An arginine on a helix of the target, an Nmd3 N-terminal domain-containing protein from Geotalea, sat at the heart of this site, with lysines along the same helix and a strand bearing a tyrosine and a tryptophan alongside. The starting binder was a helical miniprotein of 76 residues. All structures and binding effects here were computed from modelled interfaces, and none was measured.

Target: MAVSGEVNRRISVEEKGQRAGRNPQAYIQPKQDALCTICGALYHNKRWYMNDSELQKAGGDTAIQKVKCPACLMIEQGTPAAVVTLSGHYLKKHKASIMDAIRNTEAHSRAKNPLGRIMEIKQEQDEISITTTEDKLAQKLGREIHKAHSGDLRYRWGHDENFVRVFWNRD

Starting binder: DILRRIYDKMIEVLENDLSEEVLDELEDLIIDGDSEIRYLMALINDVKEFRKNDREKAREEMEKIRKIFEKFLRRQ

Co-folded model of the target and the binder:
């Protein structure tokens, strides 16, 4: 059972789902320098940046192409790649600290990759639900909260190859 | 290079009896890797769950993960 082609196929099916949903080619990239008119991310040398000095250079006068970056497009369309669900009674007394961890994690992630964004945060008494544009950010959110606040962390990849669910709970 | 570091860390996990600290280090490496390997996070989390009540099962599962990743490395 363990190491047959069928075992590899089952792992590969999950792996294929992840690869298809995470294929960089799924992001349609500009063919020239471009500026996102929504969030200000700059596309230059085949990479997106959130650097104010690069923005000022590109925002000069002329020919820079104005676009909507992939992350802003996902946000507009409401098509998340992942959701993080934080739950449990611990949340009520520690919400401010947990919200700080969420925002700090996004800020660090955006510095390295402007396309990794929080799309929506829904807060309730015993639950916080966070949608993101990339699975990496969702997984980092779960990890950082678990590091700071312990609790139980779980990951689930759905049949939809473009979506991952991260669950954290502490009572 | 990152892939080799991940493999070496998997070996370290097995050599250190599935230490939580070494498992956390492995997860740190995996999450910063390419999207095609991040599904391993779910598998490692399963190992951590098994470790709580069935160390032998946890070790078996970790060895399976190592073998799968070894095959992945050879295709690179």
């Amino acid at each position: 059972m363990a190491v047959s082609g069928e075992v590899n196929r089952r792992i590969s099916v999950e792996e294929k789902g992840q690869r298809a949903g995470r294929n960089p080619q799924a992001y349609i990239q500009p063919k020239q320098d471009a500026l996102c008119t929504i969030c200000g991310a700059l596309y230059h040398n085949k990479r997106w940046y959130m650097n104010d000095s690069e923005l000022q250079k590109a925002g000069g006068d002329t020919a820079i192409q104005k676009v909507k970056c992939p992350a802003c497009l996902m946000i507009e369309q409401g098509t998340p790649a992942a959701v993080v669900t934080l739950s449990g009674h611990y949340l009520k007394k520690h919400k401010a600290s947990i919200m700080d961890a969420i925002r700090n994690t996004e800020a660090h992630s955006r510095a390295k990759n402007p396309l990794g964004r929080i799309m929506e945060i829904k807060q309730e008494q015993d639950e916080i639900s966070i949608t993101t544009t990339e699975d990496k950010l969702a997984q980092k959110l779960g990890r950082e909260i678990h590091k700071a606040h312990s609790g139980d962390l779980r990951y689930r990849w759905g049949h939809d190859e473009n979506f991952v669910r991260v669950f954290w709970n502490r009572d | 290079d990152i892939l080799r570091r991940i493999y070496d860390k998997m070996i370290e996990v097995l050599e250190n009896d599935l230490s939580e600290e070494v498992l956390d280090e492995l997860e740190d490496l995996i999450i910063d890797g390419d999207s095609e390997i991040r599904y391993l996070m779910a598998l490692i989390n399963d190992v951590k769950e098994f470790r709580k009540n069935d160390r032998e099962k946890a070790r078996e599962e970790m060895e399976k993960i190592r073998k799968i990743f070894e095959k992945f490395l050879r295709r690179q």

In the starting model, D24, E27, D28 and D32 on the binder's second helix paired with the target's K140, R143 and K147. The binder's third helix ran past the target's Q139 and onto the strand carrying Y155 and W157.

With D32E+M41L+N45S in place, predicted binding was stronger than for the starting design. The longer E32 kept the salt bridge to the target's K140 and also reached K136. L41 stayed against Y155 but traded R143 for Q139, and S45 hydrogen-bonded to the backbone of Y155, where the asparagine had used that of L153. As the binder shifted, its D46 paired with R156 and its E27 lost the salt bridge to R143. The three mutations, whose effects could not be separated, went forward together as the current lead.

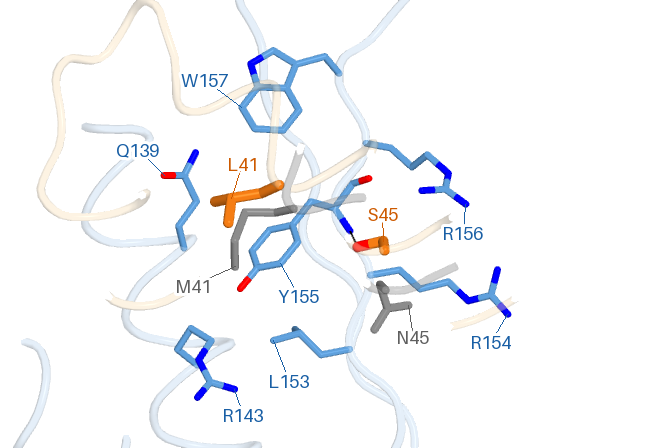
M41L and N45S near the target's Q139, R143, L153 and Y155, with old side chains gray, new ones orange and target residues blue. These views use one predicted model apiece and draw its polar contacts as dashes; the text follows the consensus of the predictions, so the two can differ.

A42W came out as probably looser than the current lead. The alanine had nestled against the target's Y155 and W157, whereas the tryptophan met K16, R156 and W157. The binder moved, losing the contacts of its E27 with R143 and its Y39 with V13, which suggested too little room for so large a ring.

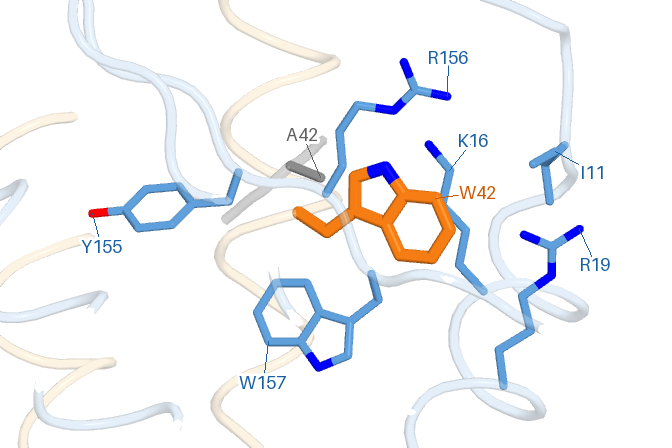
A42W among the target's K16, Y155, R156 and W157.

K64E gave a far looser predicted binder, with no trustworthy placement on the target. On the binder's fourth helix, K64 had only grazed the target's R10. An acid might have been expected to suit that neighbor, so the contacts did not explain the result.

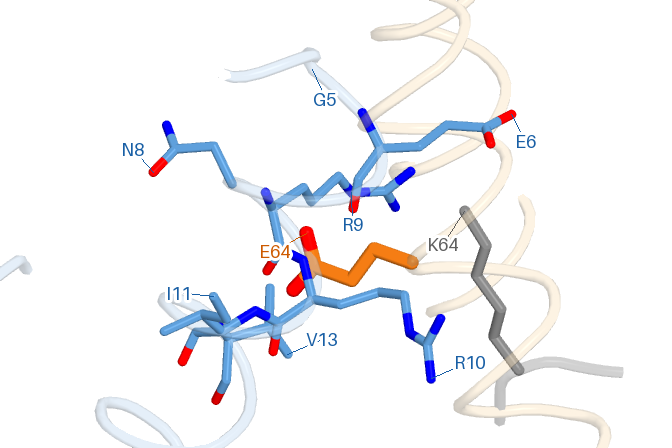
K64E, overlaid on the earlier pose, near the target's N8, R9 and R10.

E27L seemed strongly unfavorable to predicted binding, and the complex could not be modelled reliably. The glutamate had lain against the target's R143. Even without a salt bridge in the current lead, its negative charge probably suited that spot in a way leucine could not.

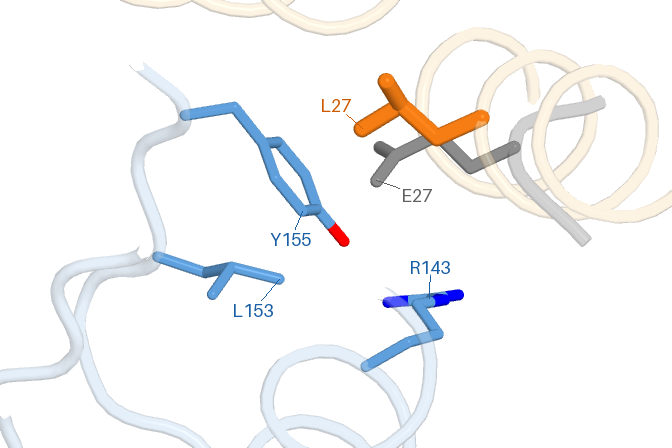
E27L beside the target's R143, L153 and Y155.

Given E27W, the binder was likewise expected to bind far worse, and its position was uncertain. Tryptophan can stack on arginine, but it apparently could not replace the acid beside the target's R143. Two hydrophobic side chains of different size had thus fared alike.

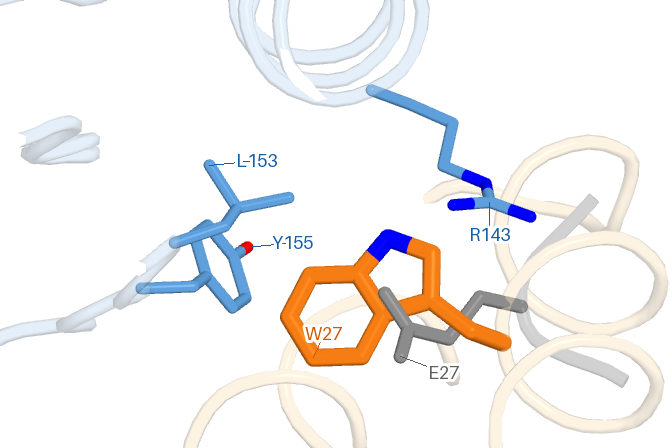
E27W with the target's R143, L153 and Y155.

With R38V, predicted binding was far weaker and no dependable pose emerged. From the third helix, R38 had formed a salt bridge with the target's D135 while lying along K136 and Q139. Valine has neither the charge nor the reach for this, and is also a poorer helix former.

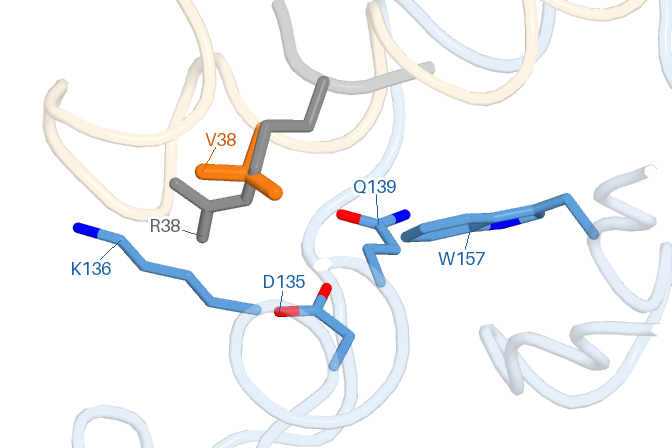
R38V facing the target's D135, K136 and Q139.

D24E+S35P+K64R was probably far looser than the current lead, with its docking unresolved. D24 had been paired with the target's R143, while S35 and K64 had only brushed P24 and R10. A proline in the third helix or an altered reach toward R143 could have been responsible, but no mutation was isolated.

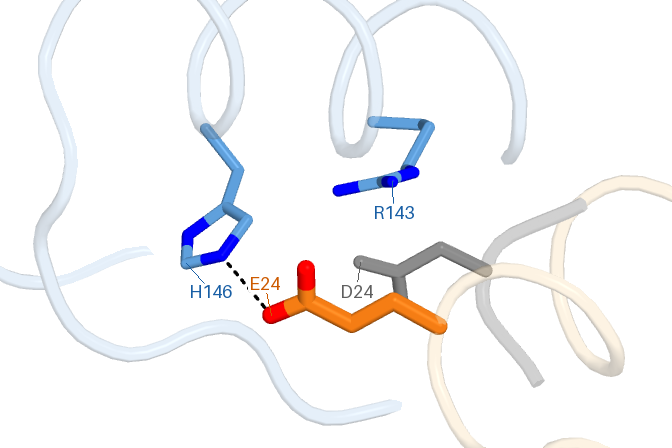
D24E next to the target's R143 and H146.

E20R+K57F also yielded a much looser predicted binder that could not be placed with confidence. The binder's E20 had just skimmed the target's H146, and its K57 had no consistent partner. Extra positive charge near a basic helix may have hurt, though such sparse contacts settled little.

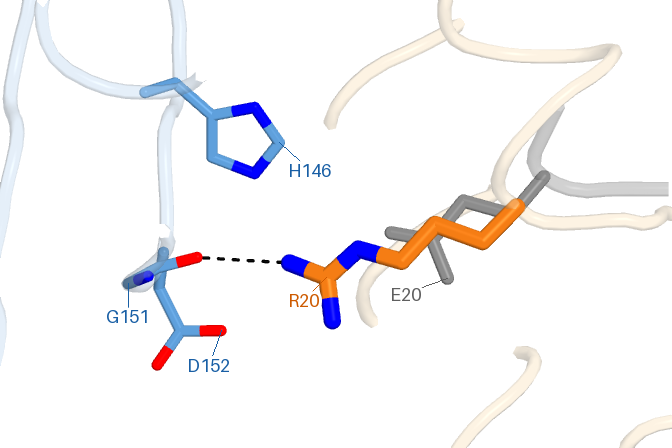
E20R near the target's H146, G151 and D152.

S35Q appeared favorable to predicted binding. Where the serine, early in the third helix, had scarcely reached the target's P24, the glutamine rested against N23 and hydrogen-bonded to it in an adjusted pose. A longer polar side chain seemed to bridge a gap at this edge, and the design became the current lead.

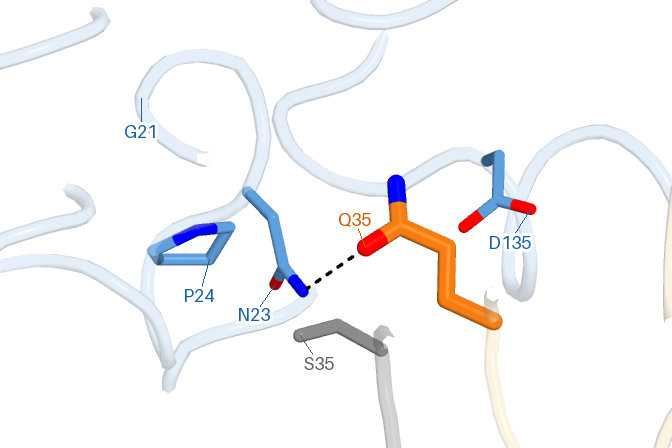
S35Q with the target's N23, P24 and D135.

Given Y39K+A42S, the binder was expected to bind better still. K39 preserved the tyrosine's contact with the target's W157 and added a salt bridge to E161 and a hydrogen bond to its backbone. A42 had by then been only loosely touching the strand, whereas S42 sat against Y155 and hydrogen-bonded to its backbone, a bond that S45 gave up. In the shifted pose, the binder's E27 regained its salt bridge to R143 and its Q35 met W157. Both mutations joined the current lead, with the credit undivided.

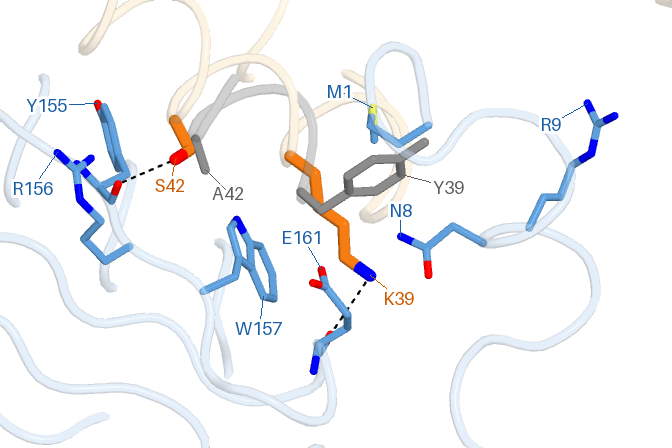
Y39K and A42S by the target's Y155, R156, W157 and E161.

With E32R+K71R+R75Y, predicted binding was far weaker and the model gave no credible arrangement. E32 had bridged the target's K136 and K140, while the other two positions, on the fourth helix, made no lasting contact. Repulsion between an arginine and those lysines was the likeliest cause, although it was not tested alone.

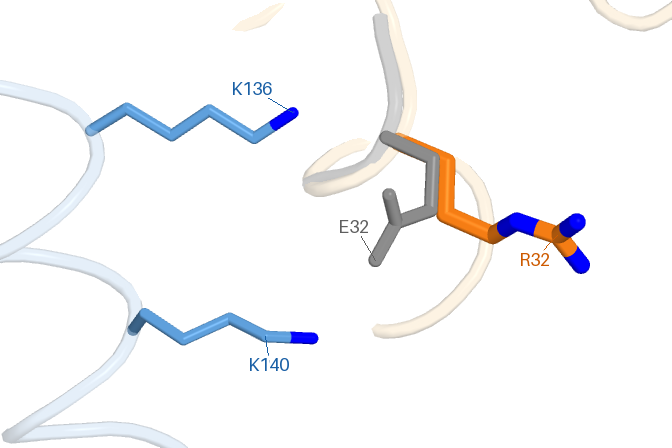
E32R, overlaid on the earlier pose, facing the target's K136 and K140.

L3D was probably looser than the current lead. The leucine, on the first helix, had no regular partner on the target, and the aspartate gained a salt bridge to R9 as the pose changed. That gain evidently did not suffice, perhaps because the leucine had helped hold the binder's own helices together.

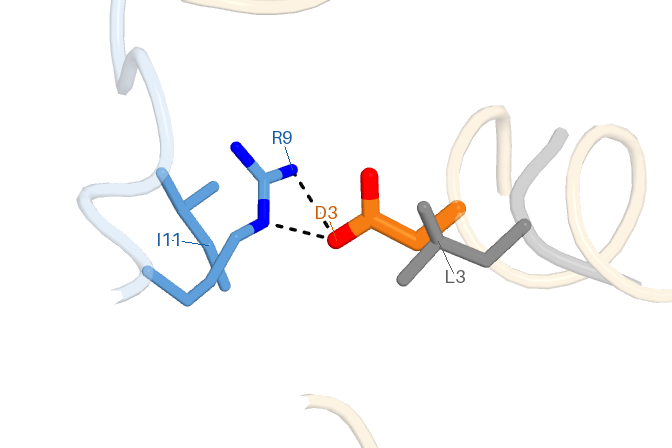
L3D near the target's R9 and I11.

E20I+D24L+K67R gave a binder predicted to be about as tight as the current lead, and was not kept. Positions 20 and 67 stayed clear of the target. L24 lay against R143 and H146, giving up the aspartate's salt bridge and backbone hydrogen bond to R143, and E27 also let go of that arginine. New hydrogen bonds from the binder's E27, S45 and K48 to the target's Y155 and L153 may have compensated.

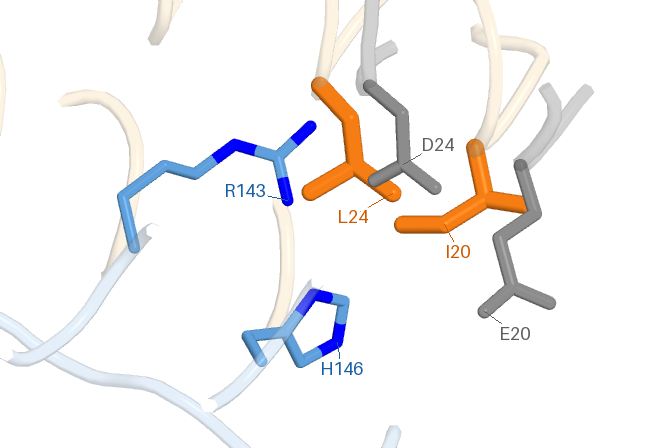
D24L and E20I alongside the target's R143 and H146.

E32W seemed strongly unfavorable to predicted binding. Both salt bridges, to the target's K136 and K140, disappeared, and the tryptophan made only glancing contact with K136. The binder's I31 also came away from K140, and its S42 no longer rested on Y155. This single mutation argued that the lysine pair needed an acid opposite it.

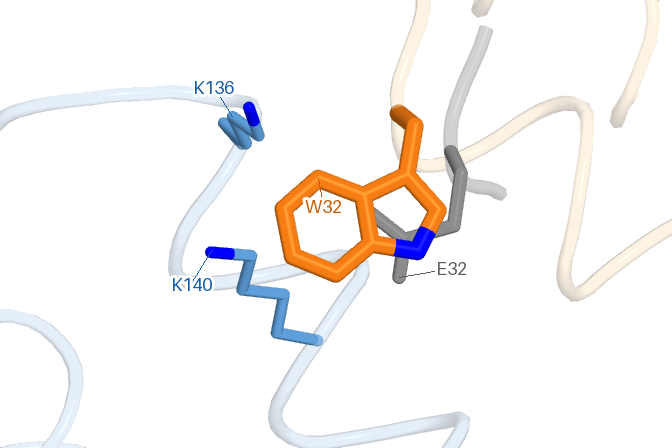
E32W opposite the target's K136 and K140.

Given E36M+Q76L, the binder was expected to bind far worse, and no convincing pose was found. E36 had rested on the target's M1, while the binder's terminal Q76 had no stable contact. Both mutations made polar positions hydrophobic, but the contacts offered no clear reason for so large a loss.

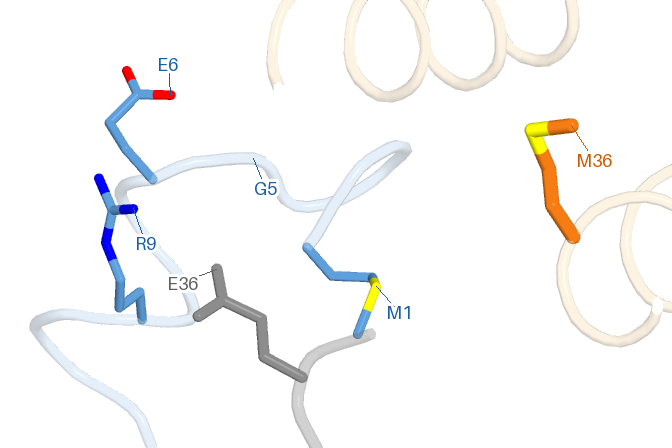
E36M, overlaid on the earlier pose, near the target's M1, E6 and R9.

With I37V, predicted binding was about the same as for the current lead, and the mutation was left behind. The isoleucine's faint contact with the target's M1 vanished. In the altered pose, the binder's R38 lost its hydrogen bonds to Q139 while its S45 settled against Y155, apparently with little net effect.

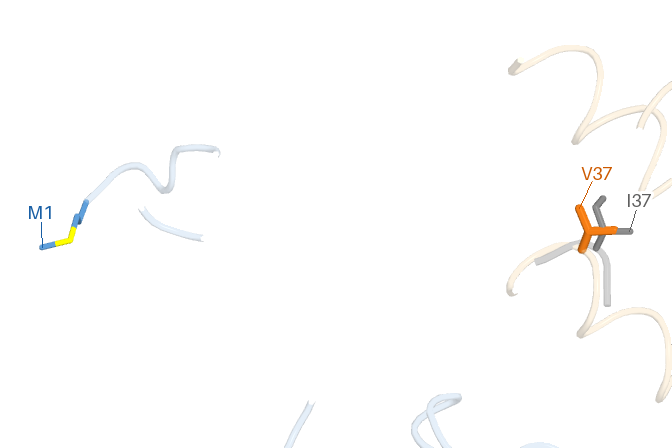
I37V beside the target's M1.

The best design overall carried D32E+S35Q+Y39K+M41L+A42S+N45S. It was predicted to bind far better than the starting design, and its interface was modelled with confidence. In that model, Q35 hydrogen-bonded to the target's D135 instead of its earlier partner, N23.

Final binder: DILRRIYDKMIEVLENDLSEEVLDELEDLIIEGDQEIRKLLSLISDVKEFRKNDREKAREEMEKIRKIFEKFLRRQ

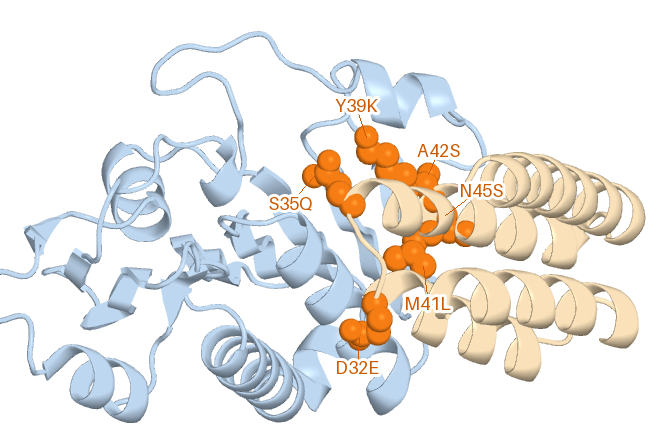
The whole final complex, with the target pale blue, the binder pale orange and the side chains that differ from the start as orange spheres.

Taken together, the predictions favored an acidic second helix facing the target's basic one: glutamate at binder position 27 beside R143, glutamate at 32 between K136 and K140, and D28 pairing with R143 and K147. D24 also engaged R143, although leucine was tolerated there alongside other mutations. I31 and L41 supplied nonpolar contact around the target's Q139, K140 and Y155.

On the third helix, the predictions favored arginine at 38 for the target's D135 and glutamine at 35. They also favored, as a pair, lysine at 39 spanning W157 and E161 with a small serine at 42 bonding to the backbone of Y155. Farther along, the binder's D46, E49 and K52 complemented the target's R156, R154 and D152, though none was varied. The mutations to avoid were hydrophobic replacements at 27, 32 or 38, a bulky ring at 42 and probably a positive charge at 32. Peripheral positions also called for care, since acids at 3 and 64 weakened predicted binding despite target arginines nearby.